The site on this target sets a mixed chemical problem. Greasy side chains lie beside acidic, basic and polar ones, and a flexible-looking, glycine-containing loop runs along one edge. A binder has to bury oily surface there without stranding a charge or a polar group. The target is a Sel1 repeat protein from Acinetobacter, and the binder is a nanobody. Every structure and every binding effect described here is computed; none has been measured.

Target sequence: MIKYVIKMISSALLHSSNEEMQGMHSLILEANKNYVQGEYFEHLAIQHHQEFLLHHADSQTDPSNIDCRNAIWSFLNAALRGHKEAQYKLGICYLNGELGLERNFSLAELWLKKAADQGYAPANNALIHAYEKIVFS

Starting nanobody sequence: EVQLVESGGGQVETGGSLRLSCQASGSVGNIYEMAWFRQRPGKEREFVATIYISGGSITYGSSVKGRFTISRDNAKSTVYLQMNSLKPEDTAVYYCYAKYGFGQSWGQGTQVTVSS

This is the structural model for those sequences.
């Protein structure tokens, strides 16, 4: 799936024309929609987890797990379309083990570099900080 | 997959203090949240305090805010609960909780008894 989406986005970016520019604009709007959706599910995940801790901790299943999955899926879809804040978000989630992801420095570095290459300064700062921890740990 | 072991429970007089410890083992690198809960006699298990491992964000239950302090030692994979100004209603079994990925683990609990 990731390779297919990357191919689709790359193709759209390489073949610009008036009609292709309108198609590329639609892809950017879809990426923004997916990012906003990811933020929505992340908010729900936080809210439902807090309610679970306060009122339902005896229950076997944390209801926020579904919201975390939906948030990650939405952020992934946006990030694959080149959305830099989504790339940063995925990078941070892999770095810290958030939204149900296992900590994975290689994947964190991959996504943070993509965001930093687009000029997203928080991603570059996160990489610098993460490298400093590795050297001193 | 993550195992939790509580310690530090015991008996103490009203107004006293205790410090609970929870040591995590197993796949501890994936833990992103640890918490304390308690179960008072005849009551359901209730939230006491939580700490996020990466960001250090802390939340307390209203009945313990200002008296209890949660803290961590990442090098020992250990979370602490400092309990001050203890009251008889703090008598409970205290449980450690960890959230990692989509899984969670509970400790076996440690008894705290506060006498008048």
């Amino acid at each position: 799936m990731i390779k297919y989406v990357i191919k689709m986005i790359s193709s759209a970016l390489l073949h610009s024309s008036n009609e292709e520019m309108q198609g590329m604009h639609s892809l950017i709007l879809e990426a923004n929609k997916n990012y906003v959706q990811g933020e929505y599910f992340e908010h729900l995940a936080i809210q439902h987890h807090q309610e679970f801790l306060l009122h339902h901790a005896d229950s076997q299943t944390d209801p926020s797990n579904i919201d975390c999955r939906n948030a990650i899926w939405s952020f992934l879809n946006a990030a694959l379309r080149g959305h830099k804040e989504a790339q940063y978000k995925l990078g941070i989630c892999y770095l810290n083990g958030e939204l149900g992801l296992e900590r994975n420095f290689s994947l964190a570095e991959l996504w943070l570099k993509k965001a930093a290459d687009q000029g997203y300064a928080p991603a570059n700062n996160a990489l610098i900080h993460a490298y400093e921890k590795i050297v001193f740990s | 997959e993550v195992q939790l072991v509580e310690s530090g429970g015991g008996q103490v007089e009203t107004g006293g203090s205790l410090r609970l410890s929870c040591q995590a083992s197993g796949s501890v690198g994936n833990i992103y949240e640890m918490a304390w809960f308690r179960q008072r006699p005849g009551k359901e298990r209730e939230f006491v305090a939580t700490i996020y491992i990466s960001g250090g964000s802390i939340t307390y239950g209203s009945s313990v805010k200002g008296r209890f302090t949660i803290s961590r030692d990442n090098a020992k994979s250990t979370v602490y609960l400092q309990m001050n100004s203890l009251k008889p209603e703090d008598t409970a079994v205290y449980y450690c909780y960890a959230k990692y990925g989509f899984g969670q683990s509970w400790g076996q609990g440690t008894q705290v008894t506060v006498s008048s």

Residues are numbered sequentially along each chain, not by an antibody scheme. In the starting model, the binder's Lys99 forms a salt bridge with target Asp62, and its Glu33 hydrogen-bonds to target His49. Binder Phe37, Phe47 and Tyr97 cover the oily patch around target Leu53. The starting design is the first parent.

## Ser54Val with Phe102Leu

Is the Ser54Val, Phe102Leu mutant a better binder than the parent? Ser54, in CDR2, rests against target Asn96. Phe102, in CDR3, contacts target Asn65, Arg69 and Gly100, and its backbone hydrogen-bonds to Asn65.

Yes, it is predicted to be the better binder, and both mutations carry forward into the new parent. Val54 and Leu102 keep all of those contacts, and Lys99 now also touches target His49. The two greasy replacements may simply suit their surroundings, but the pair doesn't show which one helps.

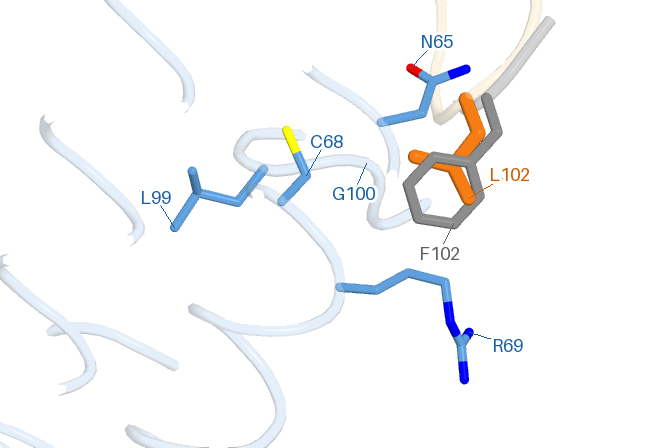
Phe102Leu in close-up, with the old side chain gray, the new one orange and target residues, including Asn65, Arg69 and Gly100, blue. These views use one predicted model apiece and draw its polar contacts as dashes; the text counts only contacts that most of the models share.

## Lys99Ile

Does the Lys99Ile mutation tend to improve or spoil binding? Lys99, in CDR3, forms the salt bridge with target Asp62, hydrogen-bonds to target Asn65 and lies against target His49.

It is predicted to spoil it badly, so the parent stays. The model finds no trustworthy placement for Ile99. A likely reason is charge: isoleucine has none to offer Asp62.

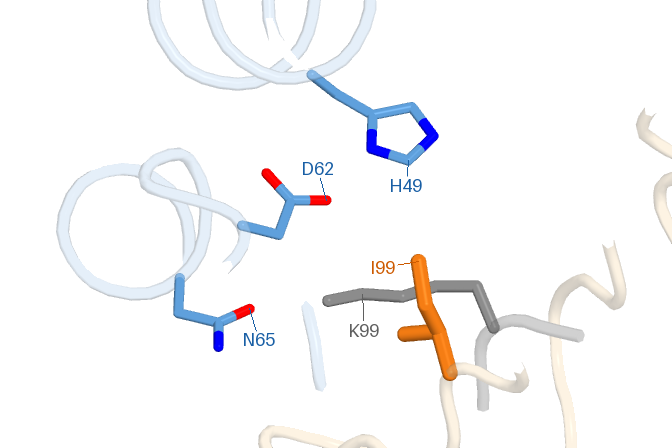
Lys99Ile in close-up, with target His49, Asp62 and Asn65.

## Leu102Ser

If Leu102 becomes serine, does binding suffer? Leu102 touches target Asn65, Arg69 and Gly100, while its backbone hydrogen-bonds to Asn65.

Yes, binding is predicted to suffer severely, and the parent is unchanged. Ser102 has no reliably modelled position. Serine is smaller and more polar than leucine, so it probably fills this spot poorly.

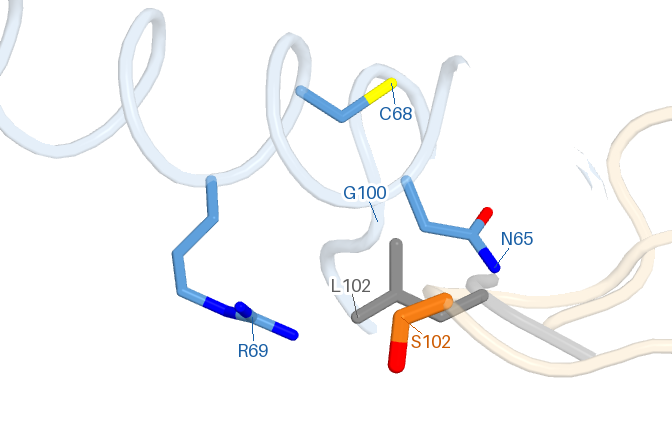
Leu102Ser in close-up, with target Asn65, Cys68, Arg69 and Gly100.

## Ile53Leu with Gly101Leu

Is the mutant carrying Ile53Leu and Gly101Leu a better binder than the parent? Ile53, in CDR2, sits against target Val135 and Phe136. Gly101, in CDR3, only grazes target Gly100 and Leu101.

No, it is predicted to be a much poorer one, and the parent stands. Neither new leucine is placed with confidence. Ile53Leu is a mild change, whereas Gly101Leu adds bulk where there was no side chain; crowding at 101 is therefore a reasonable suspicion, though the pair cannot prove it.

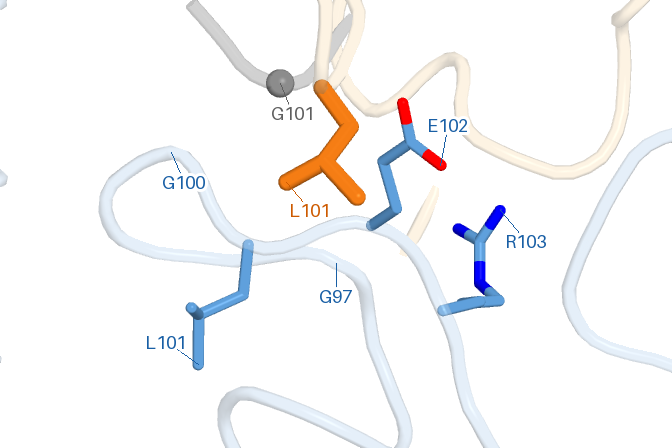
Gly101Leu laid onto the earlier design's pose, near target Gly97, Gly100, Leu101, Glu102 and Arg103.

## Gln104Asp

Does Gln104Asp tend to improve or spoil binding? Gln104, in CDR3, lies against target Phe52 in the parent; in the starting model its side chain hydrogen-bonds to the backbone of target Gln60.

It is expected to spoil it, plainly rather than drastically, and the parent is kept. Asp104 has only marginal contact with target Phe52 and Asp62. Aspartate is shorter than glutamine and brings a negative charge near another one, which probably costs binding.

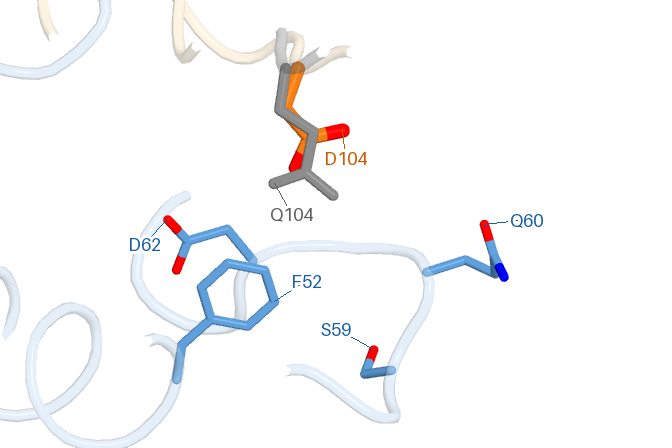
Gln104Asp in close-up, with target Phe52, Ser59, Gln60 and Asp62.

## Tyr97Trp with Gly101Phe

If Tyr97Trp and Gly101Phe are made together, does binding suffer? Tyr97, in CDR3, covers target Phe52 and Leu53. Gly101 grazes target Gly100 and Leu101.

Yes, the model expects a large loss, and the parent remains. It gives no dependable position for either new ring. Both mutations add bulk, so a poor fit is plausible, but the blame can't be divided between them.

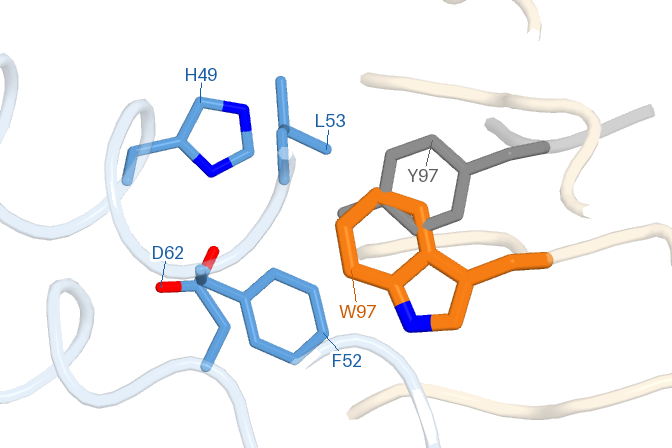
Tyr97Trp in close-up, with target His49, Phe52, Leu53 and Asp62.

## Ile31Phe with Tyr32Phe

Is the Ile31Phe, Tyr32Phe mutant a better binder than the parent? Both positions are in CDR1. Ile31 touches target Phe136 and makes a backbone hydrogen bond to target Arg103; Tyr32 has slight contact with target Asn96 and Gly97.

No, it is predicted to be far poorer, and the parent holds. Neither phenylalanine has a settled place in the model. Ile31Phe adds size and Tyr32Phe removes a hydroxyl, and either could matter.

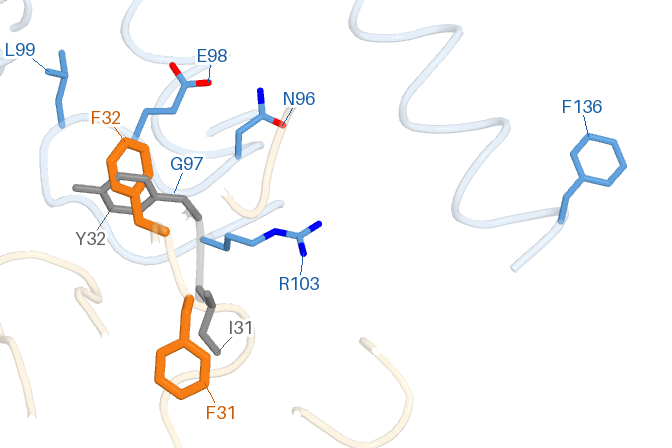
Ile31Phe and Tyr32Phe in close-up, with target Asn96, Gly97, Arg103 and Phe136 among the residues drawn.

## Tyr97Leu with Gln104Val

Do Tyr97Leu and Gln104Val together tend to improve or spoil binding? Tyr97 covers target Phe52 and Leu53, and Gln104 also leans on Phe52.

They are predicted to spoil it heavily, so the parent is retained. The new side chains can't be located reliably. The pair removes an aromatic ring and a polar amide, and one or both losses may explain the result.

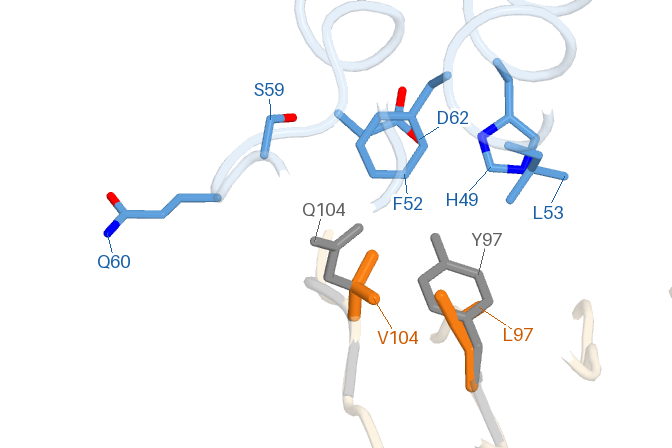
Tyr97Leu and Gln104Val laid onto the earlier design's pose, near target Phe52, Leu53, Gln60 and Asp62.

## Val54Trp with Lys99Arg

If Val54Trp and Lys99Arg are made, does binding suffer? Val54 touches target Asn96. Lys99 pairs with target Asp62, hydrogen-bonds to Asn65 and lies against His49.

Yes, a severe drop is predicted, and the parent stays. Yet the modelled contacts look richer: Trp54 reaches target Arg103 as well as Asn96, while Arg99 keeps the salt bridge and hydrogen-bonds to His49, Ser64 and Asn65. These contacts do not explain the loss.

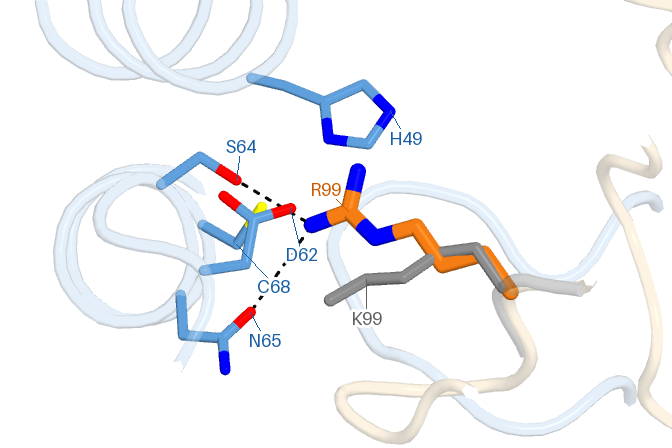
Lys99Arg in close-up, with target His49, Asp62, Ser64, Asn65 and Cys68.

## Lys99Arg with Leu102Phe

Is the mutant with Lys99Arg and Leu102Phe a better binder than the parent? Lys99 holds target Asp62, Asn65 and His49. Leu102 touches target Asn65, Arg69 and Gly100, with a backbone hydrogen bond to Asn65.

No, it is predicted to be much the poorer binder, and the parent is unchanged. Neither residue gets a convincing placement. Phe102 is present in the starting design, so it is not unworkable in itself; Arg99, or its combination with Phe102, may be the difficulty.

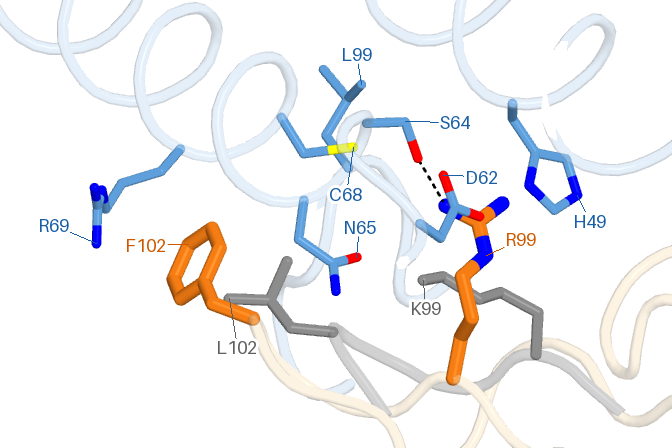
Lys99Arg and Leu102Phe in close-up, with target His49, Asp62, Asn65 and Arg69 among the residues drawn.

## Asn30Gly with Tyr32Gln

Does the Asn30Gly, Tyr32Gln pair tend to improve or spoil binding? Asn30, in CDR1, touches target Glu102, and its side chain hydrogen-bonds to the backbone of target Arg103. Tyr32 has slight contact with target Asn96 and Gly97.

It is predicted to spoil it greatly, and the parent is kept. Gln32 gains hydrogen bonds to the backbone of target Gly97 and Leu101, but Gly30 merely brushes Arg103, and Tyr97 loses its contact with Leu53. Glycine has no side chain to replace what Asn30 does, which may outweigh the gains.

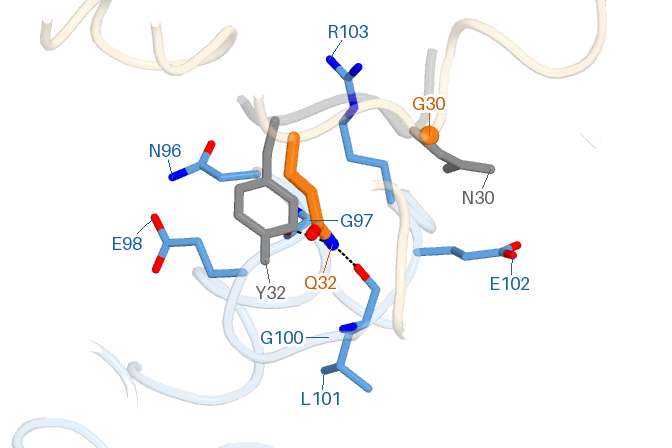
Asn30Gly and Tyr32Gln in close-up, with target Gly97, Leu101, Glu102 and Arg103 among the residues drawn.

## Glu33Gln with Ile53Leu

If Glu33Gln and Ile53Leu are made, does binding suffer? Glu33, in CDR1, hydrogen-bonds to target His49 and lies against it. Ile53 sits on target Val135 and Phe136.

Yes, it is predicted to suffer badly, and the parent stands. The model is unsure where either new residue goes. Glutamine lacks glutamate's negative charge, which may weaken the partnership with His49, though Ile53Leu may contribute too.

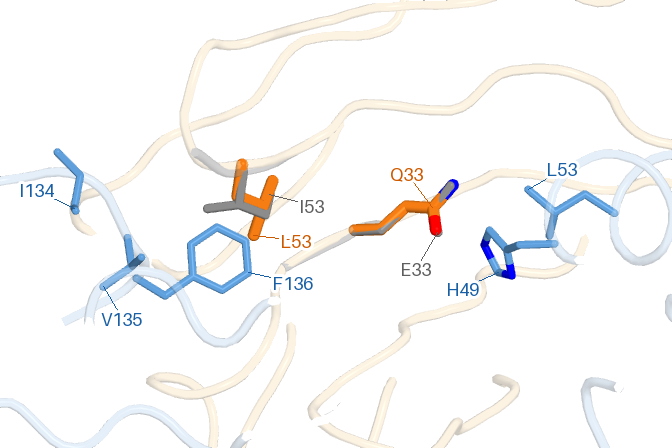
Glu33Gln and Ile53Leu laid onto the earlier design's pose, near target His49, Val135 and Phe136.

## Asn30Phe with Tyr97Leu

Is the Asn30Phe, Tyr97Leu mutant a better binder than the parent? Asn30 touches target Glu102 and hydrogen-bonds to the backbone of Arg103. Tyr97 covers target Phe52 and Leu53.

No, a far poorer binder is predicted, and the parent remains. Neither replacement has a credible modelled position. Phe30 cannot supply a side-chain hydrogen bond and Leu97 lacks an aromatic ring; either change could hurt.

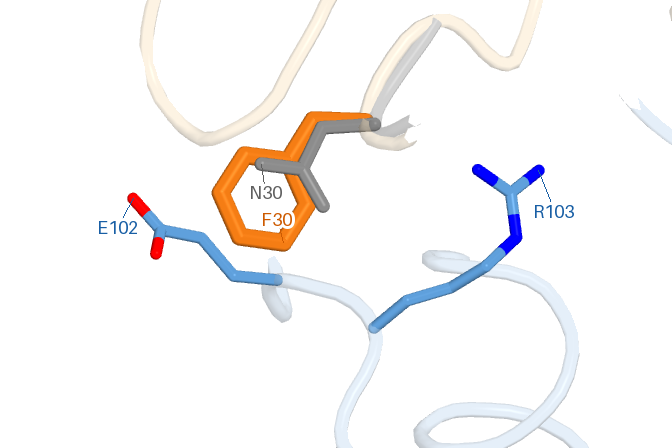
Asn30Phe laid onto the earlier design's pose, near target Glu102 and Arg103.

## Gly29Tyr

Does Gly29Tyr tend to improve or spoil binding? Gly29, in CDR1, makes a backbone hydrogen bond to target Arg103.

It is predicted to improve it, and Tyr29 carries forward in the new parent. The listed contact is the same backbone hydrogen bond as before, so the contacts don't explain the gain. The large aromatic side chain may add some favorable surface nearby, but that is only an inference.

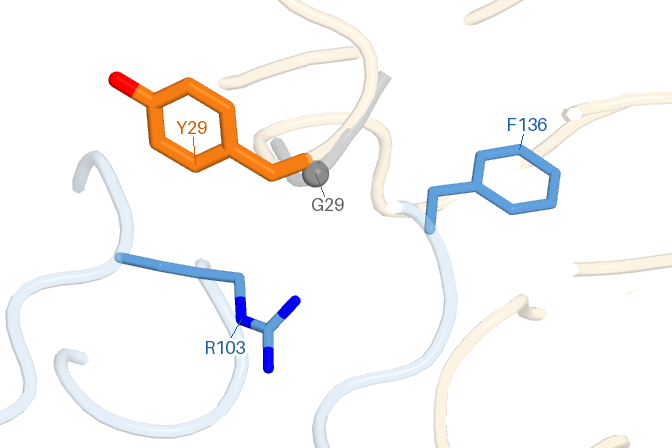
Gly29Tyr in close-up, with target Arg103 and Phe136.

## Gly101Gln

If Gly101 becomes glutamine, does binding suffer? Gly101 has only light contact with target Gly100 and Leu101.

Yes, it is predicted to suffer severely, and the parent stays. Gln101 has no dependable placement. Since this mutation stands alone, the loss belongs to position 101, where there is probably little room for a side chain.

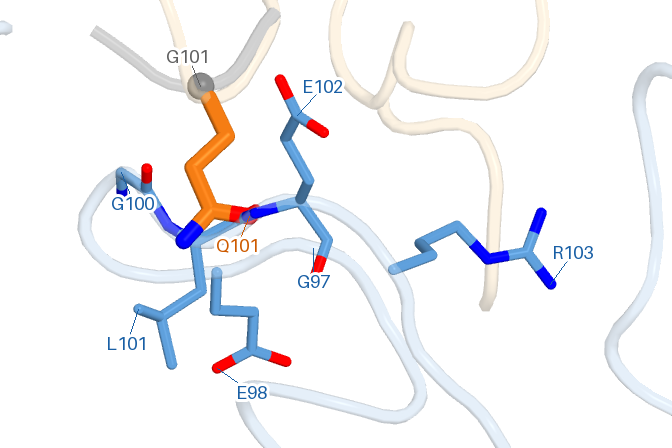
Gly101Gln laid onto the earlier design's pose, near target Gly97, Gly100, Leu101, Glu102 and Arg103.

## What this target wants from a binder

The best design is the last parent, which carries Gly29Tyr, Ser54Val and Phe102Leu. It is predicted to bind far better than the starting design, and its modelled interface earns moderate confidence.

Final nanobody sequence: EVQLVESGGGQVETGGSLRLSCQASGSVYNIYEMAWFRQRPGKEREFVATIYIVGGSITYGSSVKGRFTISRDNAKSTVYLQMNSLKPEDTAVYYCYAKYGLGQSWGQGTQVTVSS

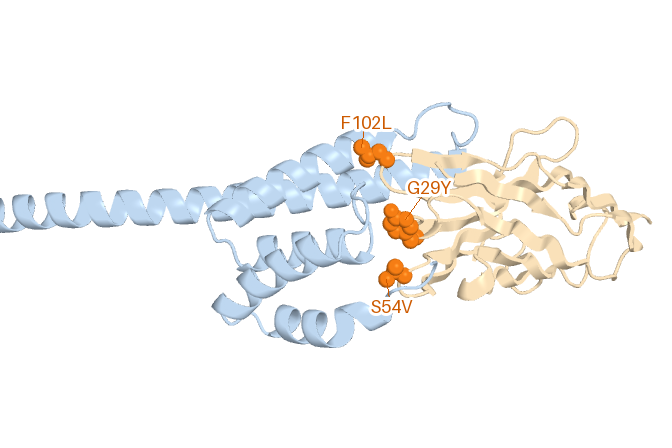
The whole final complex, with the target pale blue, the binder pale orange and the side chains that differ from the start shown as orange spheres.

The predictions favor a positive charge at binder position 99, facing target Asp62. Lysine is the safe choice: isoleucine alone fails, and arginine fails in both pairs that contain it, though never tested alone. Position 102 wants a greasy side chain beside target Asn65, Arg69 and Gly100. Leucine and phenylalanine both appear in workable designs, while serine does not. Position 101 is best left as glycine; glutamine alone is costly, and the pairs with leucine or phenylalanine agree.

At 104, glutamine is favored over aspartate, whose negative charge comes close to Asp62. Tyr97 over target Phe52 and Leu53, Glu33 at His49, Asn30 at Glu102 and Arg103, and Ile31 and Ile53 near Phe136 all look worth keeping, but their replacements were tried only in pairs, so that advice is tentative. Valine at 54 is acceptable, with its own share of the gain unknown. Tyrosine at 29 is favored by itself, for reasons the contacts leave open.

Overall, the predictions favor keeping the charged and polar partnerships, covering the oily patch, and avoiding bulk where CDR3 passes close to the target's loop. A longer list of contacts is no guarantee, as the Val54Trp, Lys99Arg mutant shows.